Notebook on a 69-residue minibinder against a bacterial DUF2442 domain-containing protein

The target was a DUF2442 domain-containing protein from Bacteroidota, and the chain used may be only one domain of it.

Target sequence: MENIKRIWLTDEAVCIETKDGKTGKEYFTDYPSLKNATPGQREKYITSPFGIHWPDLDEDLSFGGFFRPKPEPTEIVKTFRKLHELNISAFARRLGISQPLMAAYLNGSKSPGEKRKKEIEKELHRIGQELIEISF

Starting binder sequence: MTELEKEYLELKSIYDNDPKVKESLGEPNGNNLEEAYKYYQGDEASPAIKMFYFFRALRAFRKEIERAQ

A model of the two together, with the target as the first chain:
């Protein structure tokens, strides 16, 4: 069993600290079930000696996985990590692509080509413009 | 053998025979899977609790394997 001192959530990630002072994090954007969950759903986890579990979301993270070396995030990944209000499935629909393809871009299993990167950027800008135009 | 043990053996076989998976994940113990199996085989908790933790460890490991492939 990992010697885990504490577990906490941020807007971007679930984080752990071991009793010997190591810290690790797993970003919600790497796990569509967690990215699309509300803060309340994310808080409804349980632990085992071996990991953190969200039965309601059918998601499971091993403690060992928090410390496995990971590829350097792309600028798209970094951007989406900070956009905690953005639903990945809804964004995929705006782009006209499947949610699994969008998830693959965000967890690194596929890389978008230059045309797709420009489409993603344009759609993010369109969302931003819609927000600017809001008036009550 | 139980269905959970069958899945464990399947996932371990993939790990043992796929160099990409082995390189990416390192030792299975790095994912706590071998520790979970030892816990499952022991007597530290009820059968239901042991089965639940083992099931959850297997689901985590399958996802990690799929990402490495």
């Amino acid at each position: 069993m990992e010697n885990i001192k504490r577990i906490w959530l941020t807007d971007e990630a679930v984080c752990i600290e071991t009793k010997d002072g190591k810290t690790g994090k797993e970003y919600f954007t790497d796990y569509p079930s967690l990215k699309n969950a509300t803060p309340g759903q994310r808080e409804k986890y349980i632990t085992s000696p071996f990991g953190i579990h969200w039965p309601d979301l059918d998601e499971d993270l091993s403690f060992g996985g928090f410390f496995r070396p990971k590829p350097e995030p792309t600028e798209i990944v970094k951007t989406f990590r900070k956009l905690h209000e953005l639903n990945i499935s809804a964004f995929a629909r705006r782009l006209g692509i499947s949610q699994p393809l969008m998830a693959a871009y965000l967890n690194g299993s596929k890389s978008p080509g230059e045309k797709r990167k420009k489409e993603i950027e344009k759609e993010l800008h369109r969302i931003g413009q819609e927000l600017i135009e809001i008036s009550f | 053998m139980t269905e959970l043990e069958k899945e464990y053996l399947e996932l371990k076989s993939i790990y043992d025979n796929d160099p990409k998976v082995k390189e990416s994940l390192g030792e299975p113990n790095g994912n706590n899977l071998e520790e979970a199996y030892k816990y499952y085989q022991g007597d530290e908790a009820s059968p239901a609790i042991k089965m639940f933790y083992f099931f959850r460890a297997l689901r985590a490991f399958r996802k990690e394997i799929e990402r490495a492939q």

Every structure and every binding outcome below was computed, not measured, and any of them could be mistaken.

The first candidate carried R59Y and E64L, both in the binder's fourth helix, and was compared with the starting design as the reference. Its predicted affinity for the target fell far below the reference's, so the starting design stayed in place. In the reference, Arg59 formed salt bridges with the target's Asp58 and Asp60, while Glu64 hydrogen-bonded to Ser62 and paired with Arg68 of the target. The model found no dependable placement for either new side chain. A likely reason is that tyrosine and leucine cannot supply the charges that had been facing charged target residues, though the two replacements were not separated.

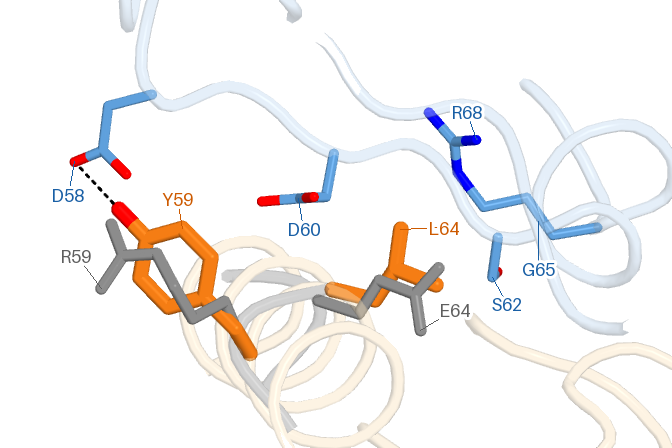
Close-up of R59Y and E64L, with the old side chains in gray, the new ones in orange and target residues Asp58, Asp60, Ser62, Gly65 and Arg68 in blue. Each close-up shows one of several predicted models, with close polar atoms joined by dashes; the text counts only contacts that most of the models share.

The next candidate combined E35R and Y39P, both in the binder's third helix. Introducing them gave a predicted verdict of severe impairment, and the starting design remained the reference. Glu35 had hydrogen-bonded to the backbone of the target's Met1 and lain against its Phe50, and Tyr39 had also rested on Phe50. Neither replacement was placed with any confidence. Proline is poorly suited to the middle of a helix, and arginine reverses the charge at position 35, so either change could have contributed.

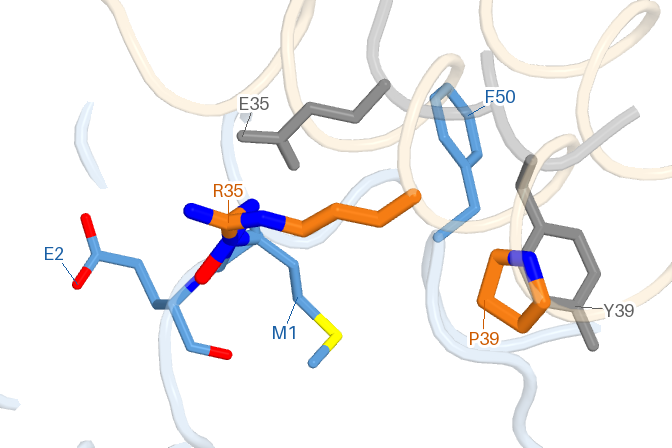
Close-up of E35R and Y39P, with target residues Met1, Glu2 and Phe50.

A36E, in the third helix, and R67H, near the end of the fourth, were then tried together. With both in place, the binder was predicted to underperform the reference by a wide margin, and it was set aside. Ala36 had been a small contact against the target's Phe50, and Arg67 had both hydrogen-bonded to and packed against the target's Tyr31. No trustworthy pose emerged for the new residues. Glutamate probably suits the space beside an aromatic ring less well than alanine does, being larger and charged, but the share owed to R67H is unknown.

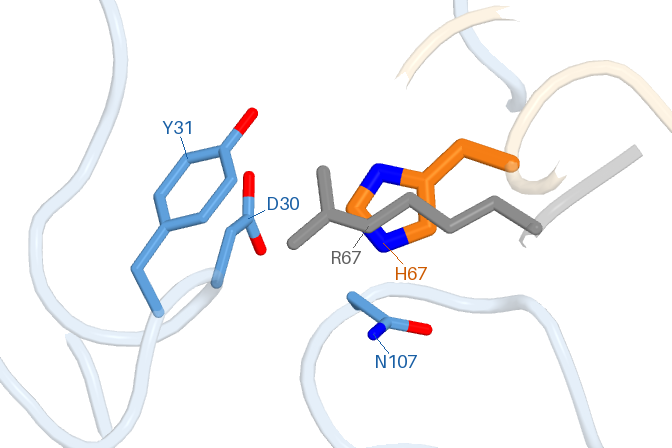
Close-up of R67H, with target residues Asp30, Tyr31 and Asn107.

Another candidate paired A36Y with E64W, again set against the starting design. The predicted binding verdict was strongly unfavorable, and the reference did not change. Alanine at 36 had touched the target's Phe50, and glutamate at 64 had engaged Ser62 and Arg68. Once more the model could not settle the new side chains. Both replacements put a large aromatic group where a smaller residue had been, so crowding is a plausible explanation, although the pair cannot show which position mattered more.

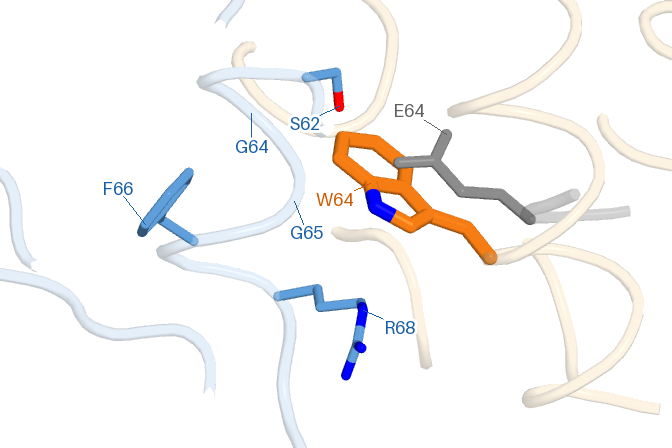
Close-up of E64W, with target residues Ser62, Gly64, Gly65, Phe66 and Arg68.

N29Q, at the start of the third helix, and F55K, in the fourth, came next. The variant's predicted binding was worse than the reference's, a plain loss rather than a large one, and the starting design was kept. Neither Asn29 nor Phe55 had a steady contact with the target, and neither glutamine nor lysine made one. The binder's Ala57 even gained a contact with the target's Phe50. The contacts therefore do not explain the loss.

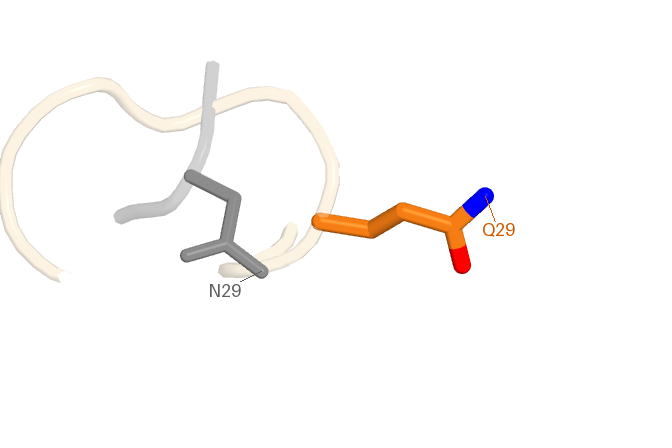
Close-up of N29Q, where no target residue is close enough to be drawn.

Y53M and R56L followed, both on the fourth helix. The candidate's predicted affinity rose above the reference's, a plain gain, and it became the new reference, so both replacements were carried forward. Met53 kept the contacts Tyr53 had made with the target's Ser48 and Pro49. Arg56 had packed against His53 and Asp60 and formed salt bridges with Asp58 and Asp60; Leu56 instead lay against Ser48 and His53. Around it, the binder's Lys63 exchanged a salt bridge with Glu59 for one with Asp58, Arg67 gained one with Glu59, and Ala57 reached Phe50, while Glu35 lost its packing on Phe50. Perhaps the nearby basic residues could serve the target's acidic patch without Arg56, leaving leucine to make a nonpolar contact. The pair did not reveal how much each replacement contributed.

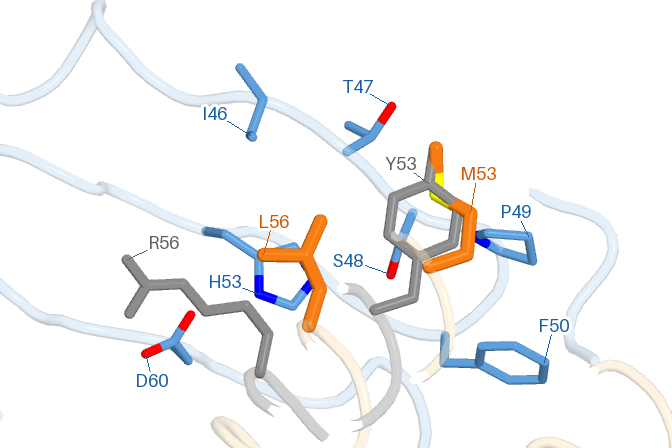
Close-up of Y53M and R56L, with target residues Ile46, Thr47, Ser48, Pro49, Phe50, His53 and Asp60.

From this updated reference, E35S and L56E were introduced together. The predicted verdict was marked impairment, and the reference held. Glu35 still hydrogen-bonded to the backbone of the target's Met1, and Leu56 packed against Ser48 and His53. Neither serine nor glutamate received a reliable pose. A negative charge at 56 would sit in a region where the target already presents Asp58 and Asp60, so repulsion may have played a part, alongside the loss of glutamate at 35.

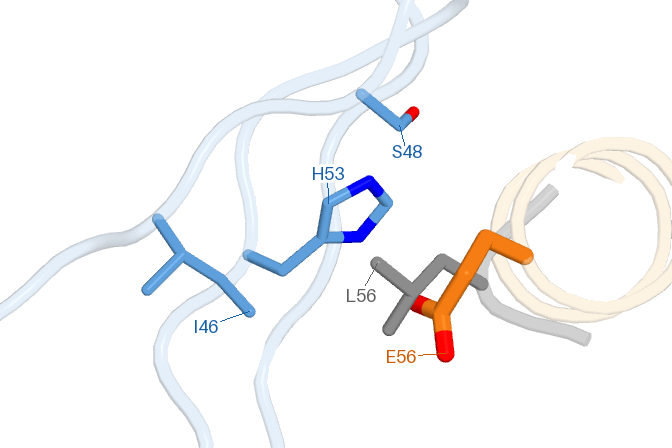
Close-up of L56E, with target residues Ile46, Ser48 and His53.

The same two positions were then changed differently, with E35I and L56H. With these in place, the binder was predicted to fall far short of the reference, which stayed as it was. The contacts at stake were again the one from Glu35 to the backbone of Met1 and those from Leu56 to Ser48 and His53. The model could not position isoleucine or histidine convincingly. Isoleucine cannot make a side-chain hydrogen bond, and histidine is more polar than leucine; either difference might matter, but the test does not divide them.

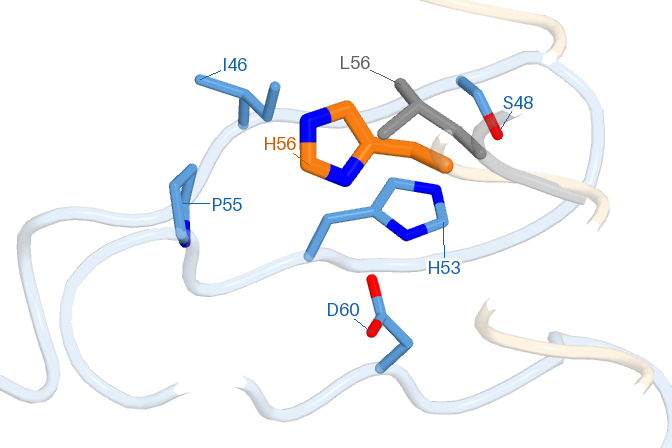
Close-up of L56H, with target residues Ile46, Ser48, His53, Pro55 and Asp60.

A36F and Y39K addressed two neighboring positions on the third helix. The predicted binding verdict was strongly unfavorable, and the reference was retained. Phe36 still packed against the target's Phe50, as Ala36 had, but Lys39 lost the contact Tyr39 had made with that same ring. Elsewhere, the binder's Arg67 gained a hydrogen bond to the backbone of Asp60, while Ala60 lost its packing on Asp60. Losing an aromatic partner for Phe50 probably hurt, and keeping a contact at 36 was evidently not enough to offset the damage.

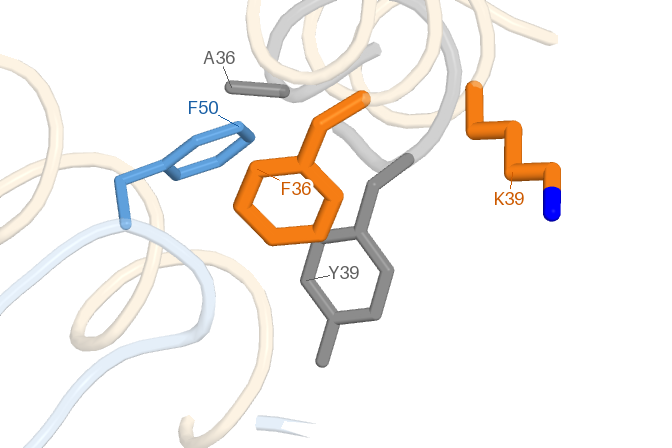
Close-up of A36F and Y39K, with the old binder laid onto the new pose and target residue Phe50 shown.

S24T, in the second helix, was tried with E35M in the third. The variant's predicted binding fell below the reference's, plainly but not drastically, and it was not adopted. Residue 24 had only a faint touch on the target's Arg68, and threonine left that unchanged. At 35, glutamate's hydrogen bond to the backbone of Met1 gave way to methionine packing against Met1. A nonpolar contact may have been only a partial substitute for the polar one, although S24T cannot be excluded as a contributor.

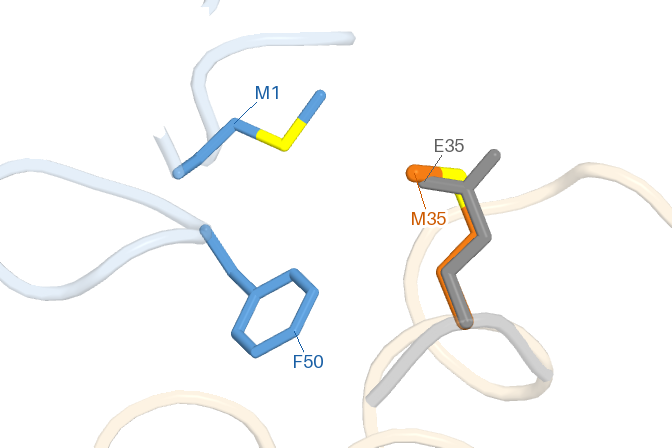
Close-up of E35M, with target residues Met1 and Phe50.

D18N, in a loop of the binder, and M53E, on the fourth helix, formed the following candidate. Its predicted affinity dropped far below the reference's, which therefore stood. Position 18 had no steady contact with the target before or after the change. Met53 had packed against Ser48 and Pro49, whereas Glu53 kept only Pro49. A charged side chain is probably a poor match for this spot, where the less polar methionine and tyrosine had both held the two contacts.

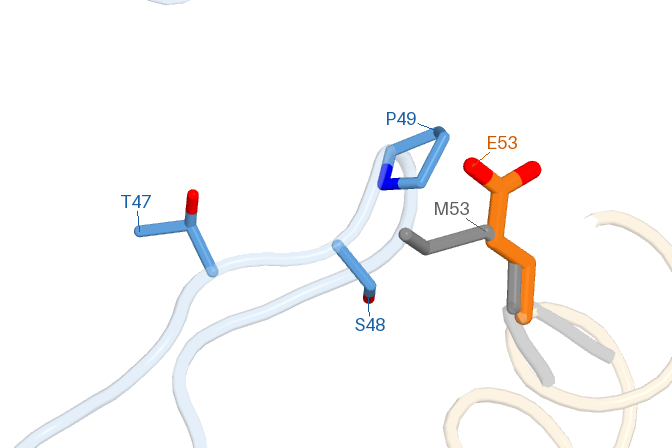
Close-up of M53E, with target residues Thr47, Ser48 and Pro49.

A60K and K63Y then changed two positions close together on the fourth helix. The computed verdict was severe impairment, and the reference was unchanged. Ala60 had packed against the target's Asp60 and Ser62. Lys63 had hydrogen-bonded to the backbone of Asp58, packed against that residue, and formed salt bridges with Asp58 and Asp60. Neither replacement was placed dependably. Tyrosine removes the positive charge that had faced two aspartates, and the lysine introduced at 60 evidently did not make up for it, perhaps because it is much bulkier than alanine.

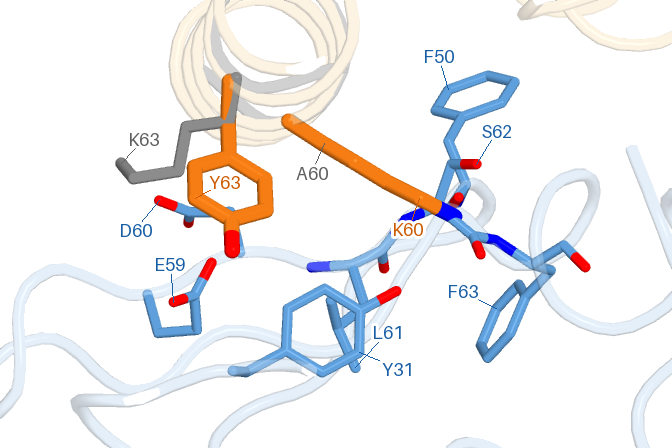
Close-up of A60K and K63Y, with the variant laid onto the earlier design's pose and target residues Tyr31, Phe50, Glu59, Asp60, Leu61, Ser62 and Phe63 shown.

A60S and E64D, also on the fourth helix, made up another candidate. With both in place, the binder was predicted to match the reference, and, with no gain, the reference was kept. Ser60 packed against Asp60 and Ser62 of the target just as alanine had. Asp64 preserved both the hydrogen bond to Ser62 and the salt bridge with Arg68, and the binder's Arg67 picked up a hydrogen bond to the backbone of Asp60. These are conservative changes, one still small and the other still acidic, which fits the level result.

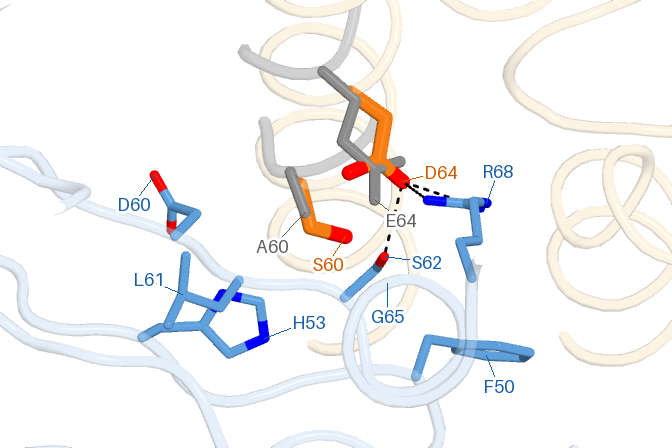
Close-up of A60S and E64D, with target residues Phe50, His53, Asp60, Leu61, Ser62, Gly65 and Arg68.

E35F, on the third helix, was combined with F52P on the fourth. The predicted verdict was strongly unfavorable, leaving the reference in place. Glu35 had held the backbone of the target's Met1, and Phe52 had packed against Ile46. No credible arrangement was found for either new residue. Proline tends to disrupt a helix, and this one carries many of the binder's contacts, so F52P may have done broad damage; the effect of E35F cannot be read separately.

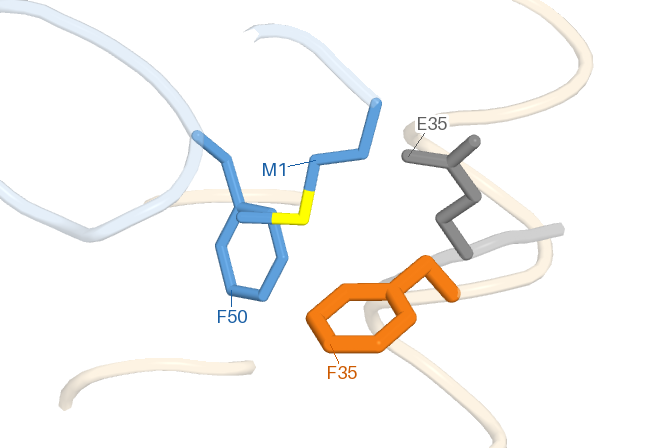
Close-up of E35F, with target residues Met1 and Phe50.

Y39N, on the third helix, and E44G, in a loop, were tested next. The variant's predicted binding was plainly weaker than the reference's, and it was not carried forward. Tyr39 had packed against the target's Phe50, while Asn39 only grazed it. Position 44 had no steady target contact with either residue, and the binder's Ala60 lost its packing on Asp60. Asparagine is smaller than tyrosine and has no aromatic ring, which probably left Phe50 less well covered.

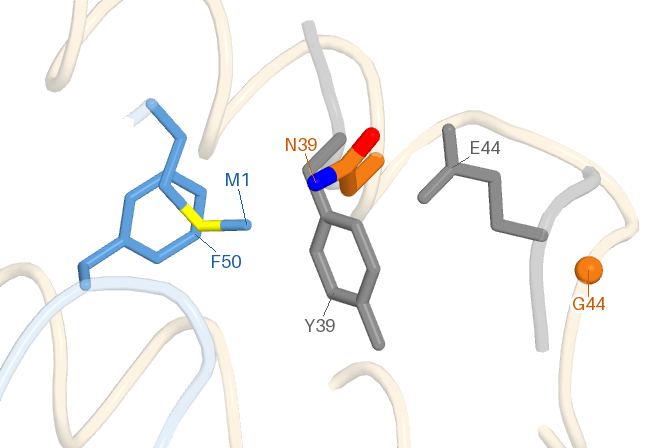
Close-up of Y39N and E44G, with target residues Met1 and Phe50.

L56V and K63R returned to the fourth helix. Predicted affinity fell far below the reference's, and the reference stayed. Leu56 had packed against Ser48 and His53, and Lys63 had engaged Asp58 and Asp60. The model gave neither valine nor arginine a secure position. Both replacements look mild, since valine is still nonpolar and arginine still positive. The size of the loss is therefore not well explained, though the different side-chain sizes may have mattered.

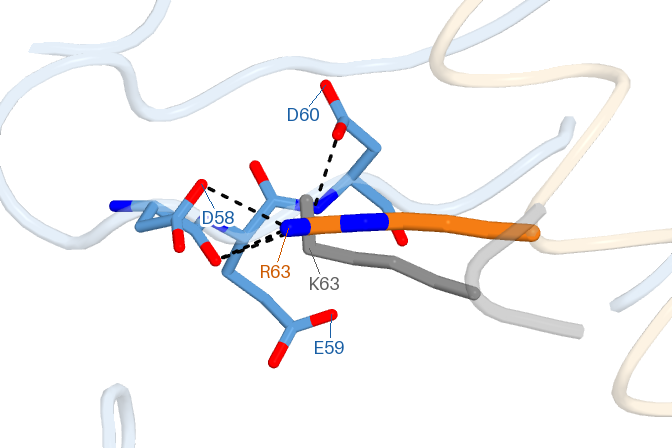
Close-up of K63R, with target residues Asp58, Glu59 and Asp60.

M53Y and E64Q, both on the fourth helix, came together in the next candidate. The predicted verdict was improvement, a plain one, and this candidate became the reference. M53Y restored the starting design's tyrosine, which packed against Ser48 and Pro49 as methionine had. Gln64 gave up the hydrogen bond to Ser62 and the salt bridge with Arg68, leaving slight touches on Tyr31 and Arg68. Elsewhere, the binder's Pro28 gained contacts with Gly64 and Phe67, Asn29 gained a hydrogen bond to Ser62, and Leu56 lost its contact with Ser48. The new contacts near the start of the third helix may have compensated for those lost at 64, but the gain cannot be assigned to either replacement alone.

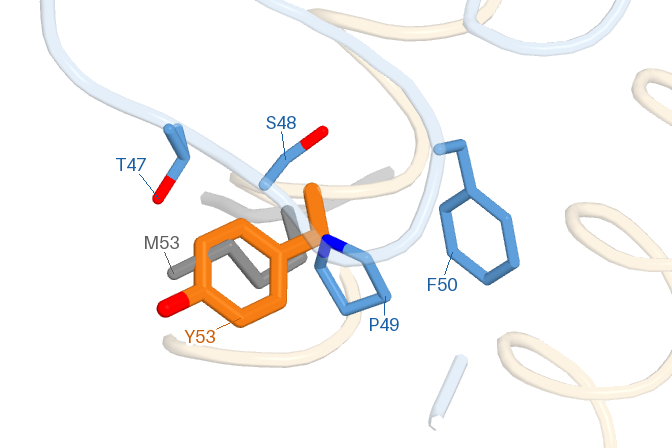
Close-up of M53Y, with target residues Thr47, Ser48, Pro49 and Phe50.

The testing stopped there, and this reference was the overall best, predicted to bind far better than the starting design. It differed from that design by only R56L and E64Q.

Final binder sequence: MTELEKEYLELKSIYDNDPKVKESLGEPNGNNLEEAYKYYQGDEASPAIKMFYFFLALRAFRKQIERAQ

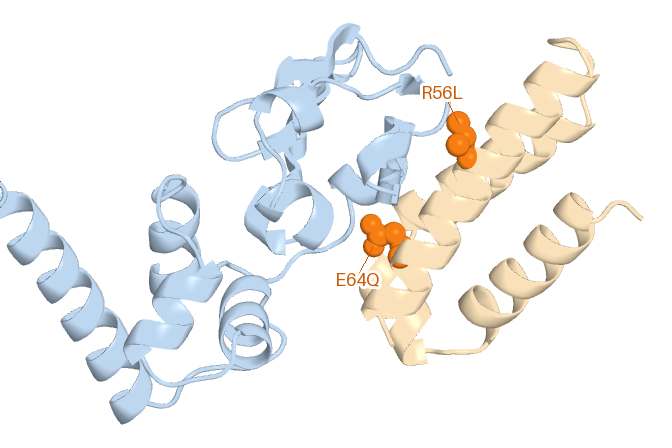
The whole final complex, with the target in pale blue, the binder in pale orange and the side chains that differ from the start shown as orange spheres.

Taken together, the predictions favor a binder that meets this target with two helices. On the third, position 39 calls for an aromatic side chain against the target's Phe50: proline, lysine and asparagine all accompanied losses. Position 36, beside the same ring, is best kept as small alanine, since glutamate, tyrosine and phenylalanine all came with large losses. Glutamate is the safest choice at 35, near Met1, because none of its five replacements helped, though each was tested with a partner.

On the fourth helix, the target's acidic stretch, Asp58 to Asp60, favors basic residues at 59, 63 and 67, with lysine rather than arginine at 63 as far as a paired test can show. Position 60 should stay small. Position 56 favors leucine, which was present in both improvements, while glutamate, histidine and valine all coincided with large losses. Position 53 accepts tyrosine or methionine against Ser48 and Pro49, but probably not glutamate. Position 64 appears to want a polar side chain: aspartate held level and glutamine was part of an improvement, whereas leucine and tryptophan came with heavy losses. The predictions also advise against proline within either helix, and against judging a replacement by its contacts alone, since N29Q with F55K lost ground without losing any listed contact.